The surface this nanobody covers is made of short strands, a loop carrying charges of both signs, one face of a helix and the C-terminal tail. It belongs to a DUF3006 domain-containing protein from Bacillota. All structures here are computed, and every change in binding is a prediction rather than a measurement.

The target sequence, which may be a single domain of the protein: MKDKAVVDRIVDGLHAVLLVGESEEERIVPLARLPEGVREGMWLEVRFDGETLVEAEIDHEETERVKKRIAAKLEALRRRGLKGM

The starting nanobody: QVQLQESGGGLVQAGGSLRLSCAASAALSNILSVGWYRQAPGKERAAAAAATSNGRTYAADSVKGRFTISRDNAKNTVYLQMNSLKPEDTAVYYCAAHESEYSLKFYWGQGTQVTVSS

A model of the two together, with the target as the first chain:
């Protein structure tokens, strides 16, 4: 069974910290085990066997929705000079 | 994650100039935007100027025409040229990077003090 996950951060260019499922459980995986082009904030579908990541693919629909939301928020912040960031 | 290191701050007389540098640990072409933010005593941190990977630049109205941001992709460095400095430009200046179009996370340098005396 695959879970939804978001890439919370990428550390030292070597590992990604994923927030997995609705509980947002942190899982640390090697970046090399993820599809090429993965960036912070992208959404994935993942499957774990125990603690081992065995499948990962980009959830393109959710990732595109996030991109649009982020772009809108950045536009609003630029108009206000990024106060409160 | 991106590590950023600022340099070039200091004390300068009003009307003077300074150039700040921000060295990035990752290729600038892989970073959506890099910019300069400043925080004066008792005030919120606010954007001064930013440059995106596609070559667009932004500047706050308060510094427009006086501050120029530029990128040197070969050196992974972003510069802030500050001319016609005023005492109200006194602040800690932070370099910040927005790495991913999928996140609002910013990565920050430690800051460099700029003090403009009358």
């Amino acid at each position: 069974m695959k879970d939804k996950a978001v890439v919370d951060r990428i550390v030292d260019g070597l590992h990604a910290v994923l927030l997995v499922g609705e509980s947002e459980e942190e899982r640390i995986v090697p970046l090399a085990r993820l599809p090429e082009g993965v960036r912070e904030g992208m959404w994935l579908e993942v499957r774990f066997d125990g603690e081992t990541l065995v499948e990962a693919e980009i959830d393109h629909e959710e990732t595109e929705r996030v991109k649009k939301r982020i772009a809108a928020k950045l536009e609003a912040l630029r108009r206000r000079g990024l106060k409160g960031m | 994650q991106v590590q950023l290191q600022e340099s070039g701050g200091g004390l300068v007389q009003a009307g003077g100039s300074l150039r700040l540098s921000c060295a990035a640990s990752a290729a600038l072409s892989n970073i959506l935007s890099v910019g300069w933010y400043r925080q004066a005593p008792g005030k919120e941190r606010a954007a001064a100027a930013a440059a995106t990977s596609n070559g667009r630049t932004y500047a706050a109205d308060s510094v427009k025409g006086r501050f120029t941001i530029s990128r040197d992709n070969a050196k992974n460095t972003v510069y802030l040229q500050m001319n016609s400095l005023k005492p109200e430009d006194t602040a800690v200046y932070y370099c910040a990077a927005h790495e991913s179009e999928y996140s609002l996370k910013f990565y920050w340098g430690q800051g460099t003090q700029v003090t403009v005396s009358s």

Residues are numbered sequentially along each chain, not by an antibody scheme. Most of the starting interface comes from the binder's CDR3. Its Y102 lies across target R39, G41, M42, T63 and K67, while S100 and Y107 hydrogen-bond to target E40. Binder E101 and K105 form salt bridges with target K67 and D8, respectively, and H98, L104 and F106 rest against the target's helix. Outside CDR3, Q1 pairs with the backbone of target I10, N30 reaches target R39, and Y37 and A47 meet L82 in the target's tail.

The first design makes the CDR3 substitution L104D, which is predicted to be beneficial. The leucine lies against I70, K73 and L74 of the target's helix. Aspartate gives up L74, keeps I70 and K73, and forms a salt bridge with that lysine. Elsewhere, binder K105 gains a salt bridge to target E40, while Q1 loses its hydrogen bond to E40 and H98 leaves L74. Charge pairing seems to be worth more here than the lost hydrophobic contact, and this design becomes the running best.

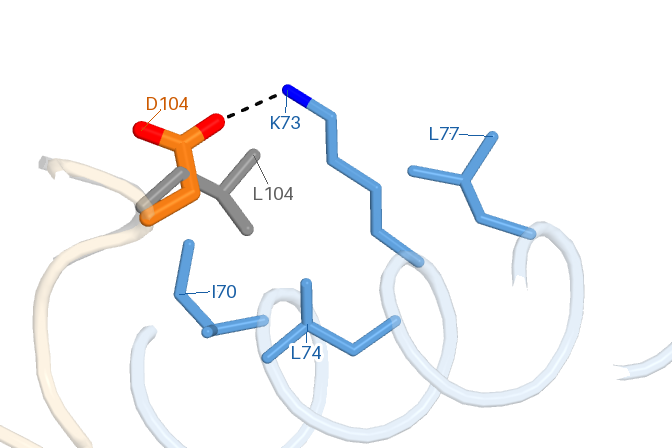
L104D beside target I70, K73 and L74, with the old side chain in gray, the new one in orange and target residues in blue. Dashes in these pictures mark polar contacts in a single prediction; the text counts only contacts that most of the models share.

With Y102S, also in CDR3, computed binding goes down sharply. The tyrosine spans the target from R39, G41 and M42 across to T63 and K67 on the helix, whereas the serine variant cannot be placed reliably on the target. Serine is probably too small to replace the ring.

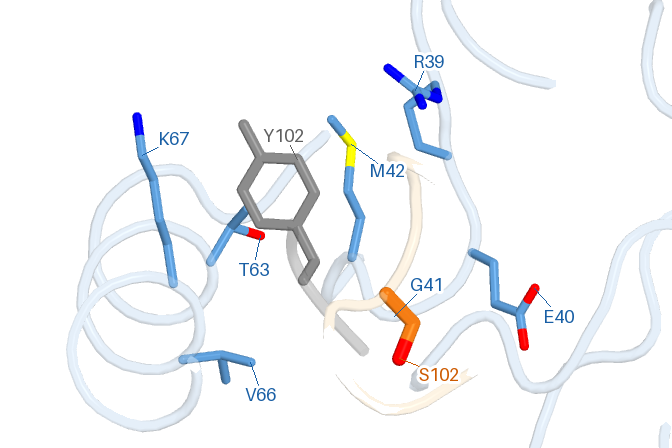
Y102S overlaid on the earlier pose, among target R39, G41, M42, T63 and K67.

K105R, further along CDR3, is computed to be strongly unfavorable. The lysine bridges the carboxylates of target D8 and E40 and hydrogen-bonds to the D8 backbone. With arginine, no dependable binding arrangement emerges. Since the charge is unchanged, the likely difficulty is shape: a broad guanidinium group may not fit where a compact amine does.

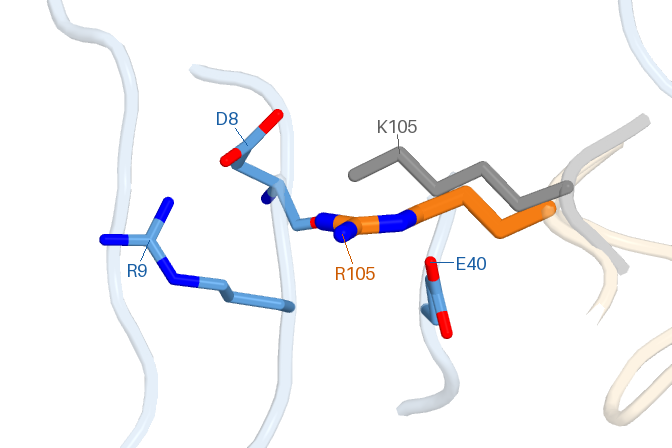
K105R overlaid on the earlier pose, near target D8, R9 and E40.

The CDR3 substitution S103T is predicted to be highly deleterious. In the running best, the serine sits against target E40, but the threonine variant has no well-defined position on the target. Threonine adds only a methyl group, so this turn may have little room for branching near the backbone.

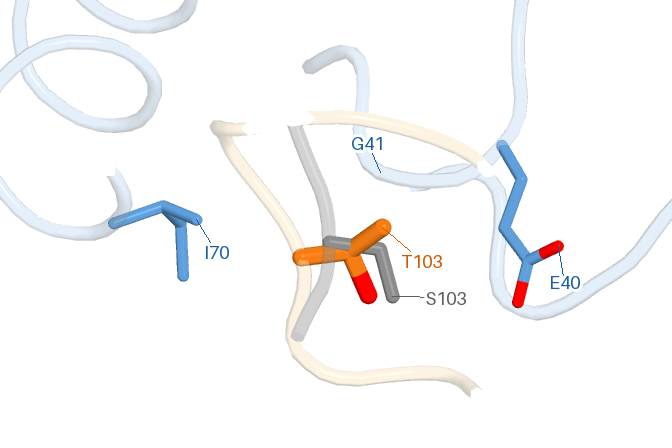
S103T overlaid on the earlier pose, with target E40, G41 and I70.

The next design carries Y58K in CDR2, and computed binding goes up. The tyrosine has no consistent contact with the target, while the lysine lies against M85 at the tip of the target's tail. Lysine has a long, flexible hydrocarbon stem, which plausibly suits a methionine neighbor. The running best now carries L104D and Y58K.

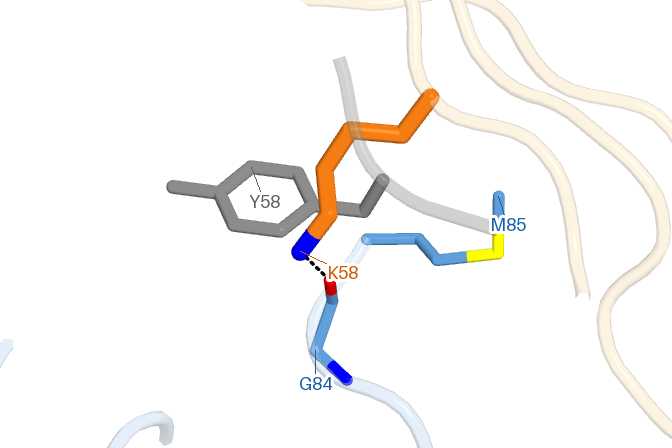
Y58K beside target G84 and M85.

Back in CDR3, S103G is computed to be very unfavorable. Glycine removes the side chain from the residue that rests on target E40, and the modelled complex becomes uncertain. Taken with threonine, this suggests that the position needs serine's particular size and hydroxyl placement. Glycine may also make the loop too flexible.

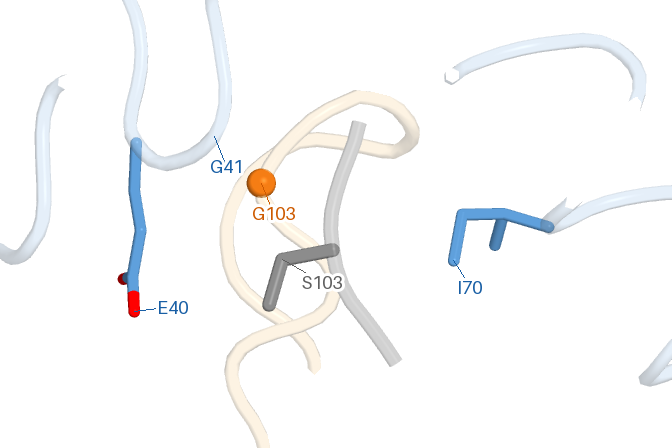
S103G overlaid on the earlier pose, with target E40, G41 and I70.

Y102K is predicted to be strongly deleterious. The ring that reaches from target M42 to K67 is gone, and no trustworthy arrangement takes its place. Lysine has length but no flat face, and it would bring a positive charge near target R39 and K67. Either feature could account for the result.

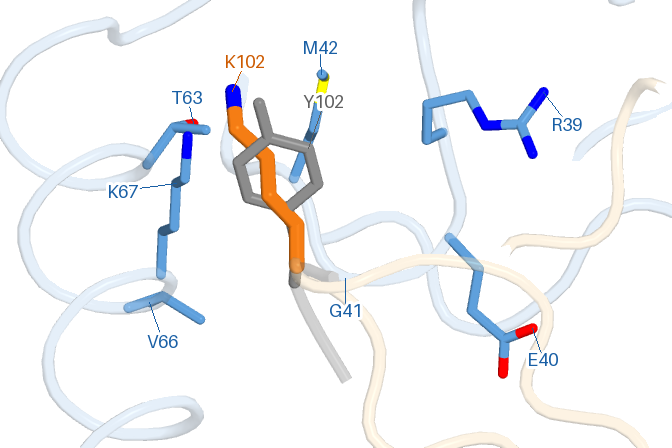
Y102K overlaid on the earlier pose, among target R39, G41, M42, T63 and K67.

For S100H in CDR3, computed binding goes down by a wide margin. The serine nestles against target E40 and hydrogen-bonds to its backbone, while the histidine variant's placement is unresolved. A bond from so short a side chain requires a close approach, which an imidazole ring would probably obstruct.

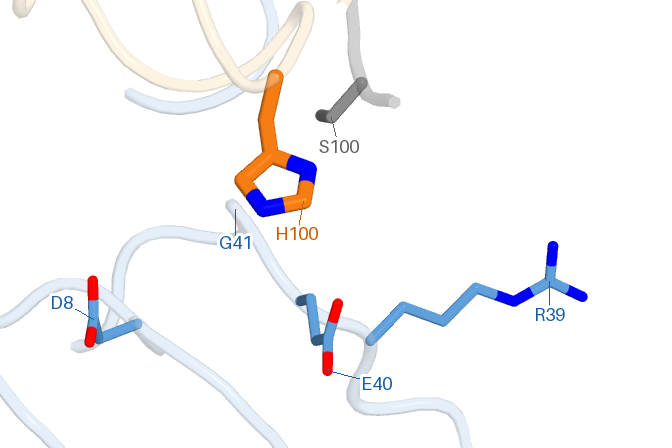
S100H near target D8, R39, E40 and G41.

D104N is computed to be much less favorable than the running best. Asparagine still touches target I70 but loses both the packing and the salt bridge with K73. Binder K105 also loses its bridge to target E40 and Y102 leaves R39, although Q1 regains its hydrogen bond to E40. Because asparagine and aspartate are nearly the same size, the comparison points to negative charge as the useful property. D104 stays.

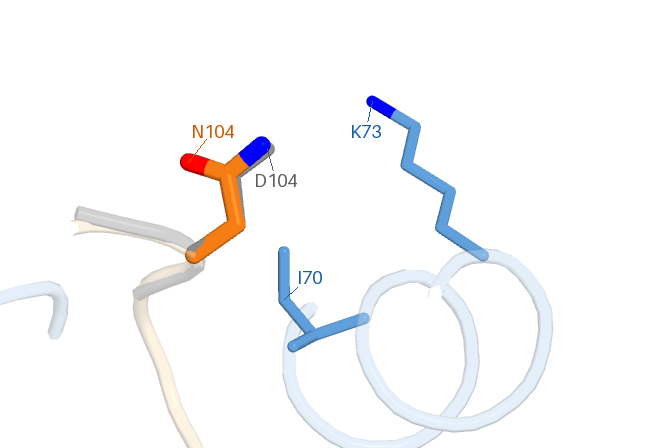
D104N beside target I70 and K73.

Another CDR3 substitution, E101H, is predicted to be severely deleterious. The glutamate lies along target K67 and pairs with its charge. Histidine, being mostly uncharged at neutral pH, is a poor partner for lysine, which may be why this design finds no convincing fit.

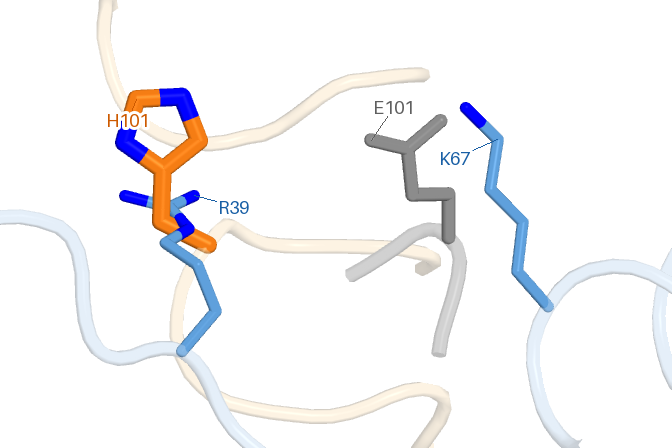
E101H overlaid on the earlier pose, near target R39 and K67.

Y102F is predicted to be neutral. Phenylalanine meets target R39, G41, M42, T63 and K67 just as tyrosine does. Only the hydroxyl has been removed, so the aromatic ring appears to do the work that serine and lysine cannot. The running best keeps its tyrosine.

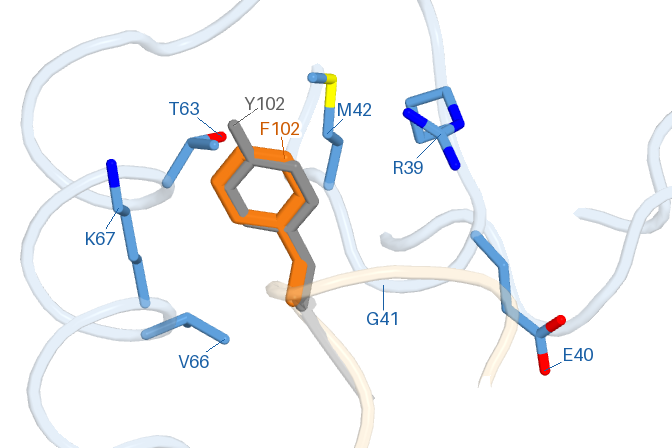
Y102F among target R39, G41, M42, T63 and K67.

When CDR2 takes the substitution A50W, computed binding goes down steeply. The alanine only grazes target M85. Tryptophan instead lies against target R78, and the binder shifts its position. The large indole probably cannot be accommodated in the earlier arrangement, a reminder that a new contact need not mean a better interface.

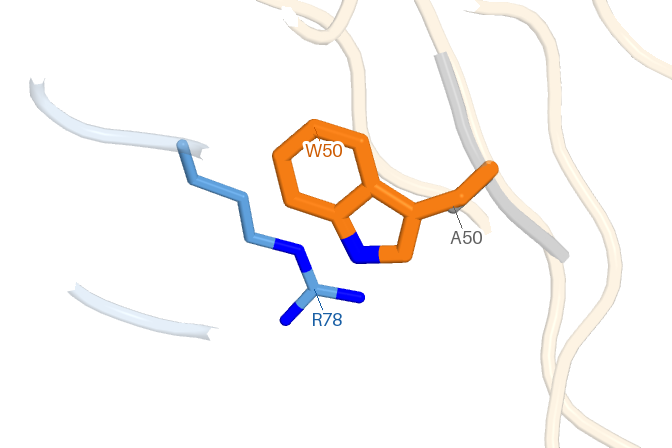
A50W near target R78, with the old binder overlaid on the new pose.

Y102D is computed to be highly unfavorable. The tyrosine's broad contact is lost, and the variant has no reliable placement. An acid might look attractive close to target R39 and K67, but a short, charged side chain apparently cannot stand in for the ring over G41 and M42.

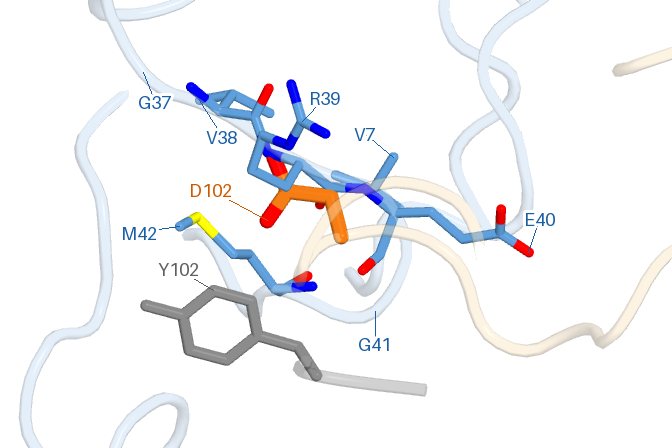
Y102D overlaid on the earlier pose, near target V38, R39, E40, G41 and M42.

In CDR1, N30W is predicted to be beneficial. The asparagine's contact is a backbone hydrogen bond with target R39. Tryptophan instead rests against R39 and extends to target I10 and L31, while binder Y102 gives up its own contact with R39. The gain likely comes from covering these hydrophobic side chains with a large ring. N30W joins L104D and Y58K in the running best.

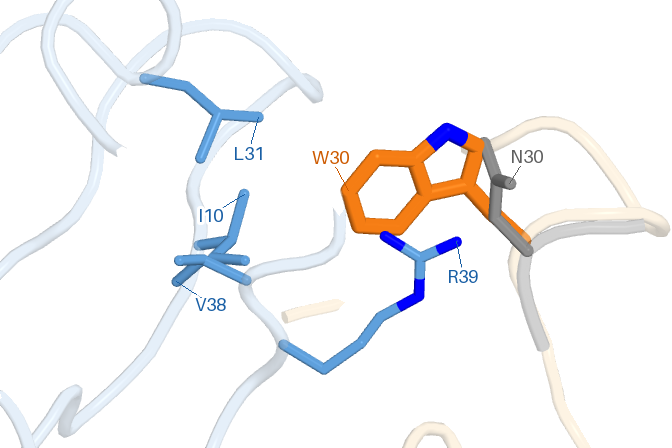
N30W among target I10, L31, V38 and R39.

With A59E in CDR2, computed binding is essentially unchanged. Alanine and glutamate alike only brush target M85, and a new contact between binder Y37 and target G84 brings no clear advantage. The position seems peripheral, and the substitution is not carried forward.

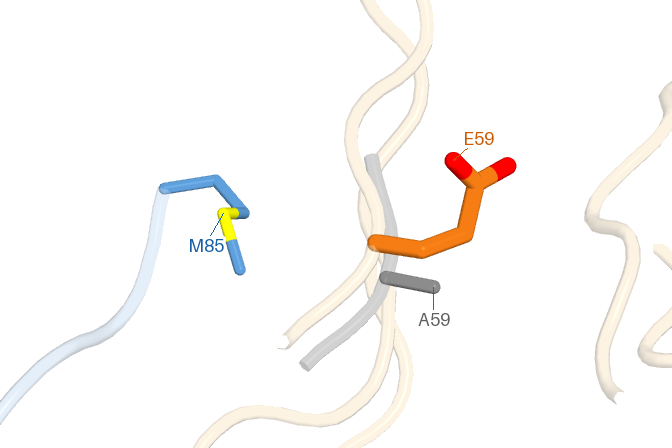
A59E beside target M85.

S100L is predicted to be strongly deleterious. Leucine has no hydroxyl to reproduce serine's hydrogen bond to the backbone of target E40, and the variant's fit is left uncertain. As with histidine, the likely explanation is extra bulk where a small hydrogen-bonding group fits closely.

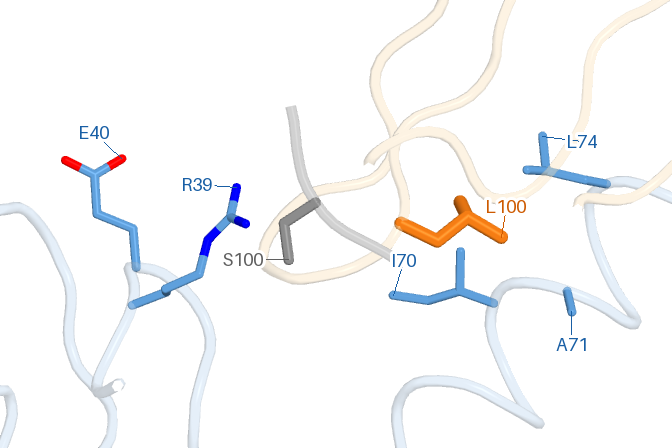
S100L with target R39, E40, I70 and L74.

The best design overall combines N30W, Y58K and L104D. Its predicted binding is far better than that of the starting nanobody, and its interface is modelled with confidence.

Its sequence: QVQLQESGGGLVQAGGSLRLSCAASAALSWILSVGWYRQAPGKERAAAAAATSNGRTKAADSVKGRFTISRDNAKNTVYLQMNSLKPEDTAVYYCAAHESEYSDKFYWGQGTQVTVSS

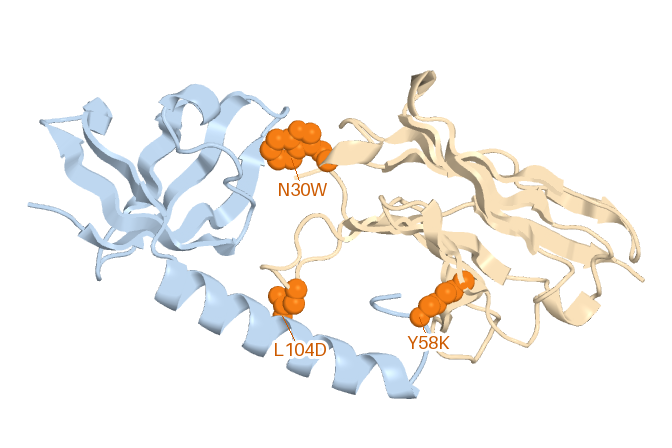
The whole final complex, with the target in pale blue, the binder in pale orange and the side chains changed by N30W, Y58K and L104D as orange spheres.

The predictions favor a binder whose CDR3 matches this target closely in both shape and charge. That means an aromatic ring, tyrosine or phenylalanine, at position 102, and serines at 100 and 103 against target E40. It also means acidic residues at 101 and 104 facing target K67 and K73, and a lysine at 105 pairing with target D8 and E40. Around that core, they favor tryptophan at 30 over target I10, L31 and R39, and lysine at 58 against target M85, while position 59 accepts either alanine or glutamate. They argue against losing the ring at 102, neutralizing either acid, adding bulk at 50 or 100, and even such modest exchanges as threonine or glycine at 103 and arginine at 105.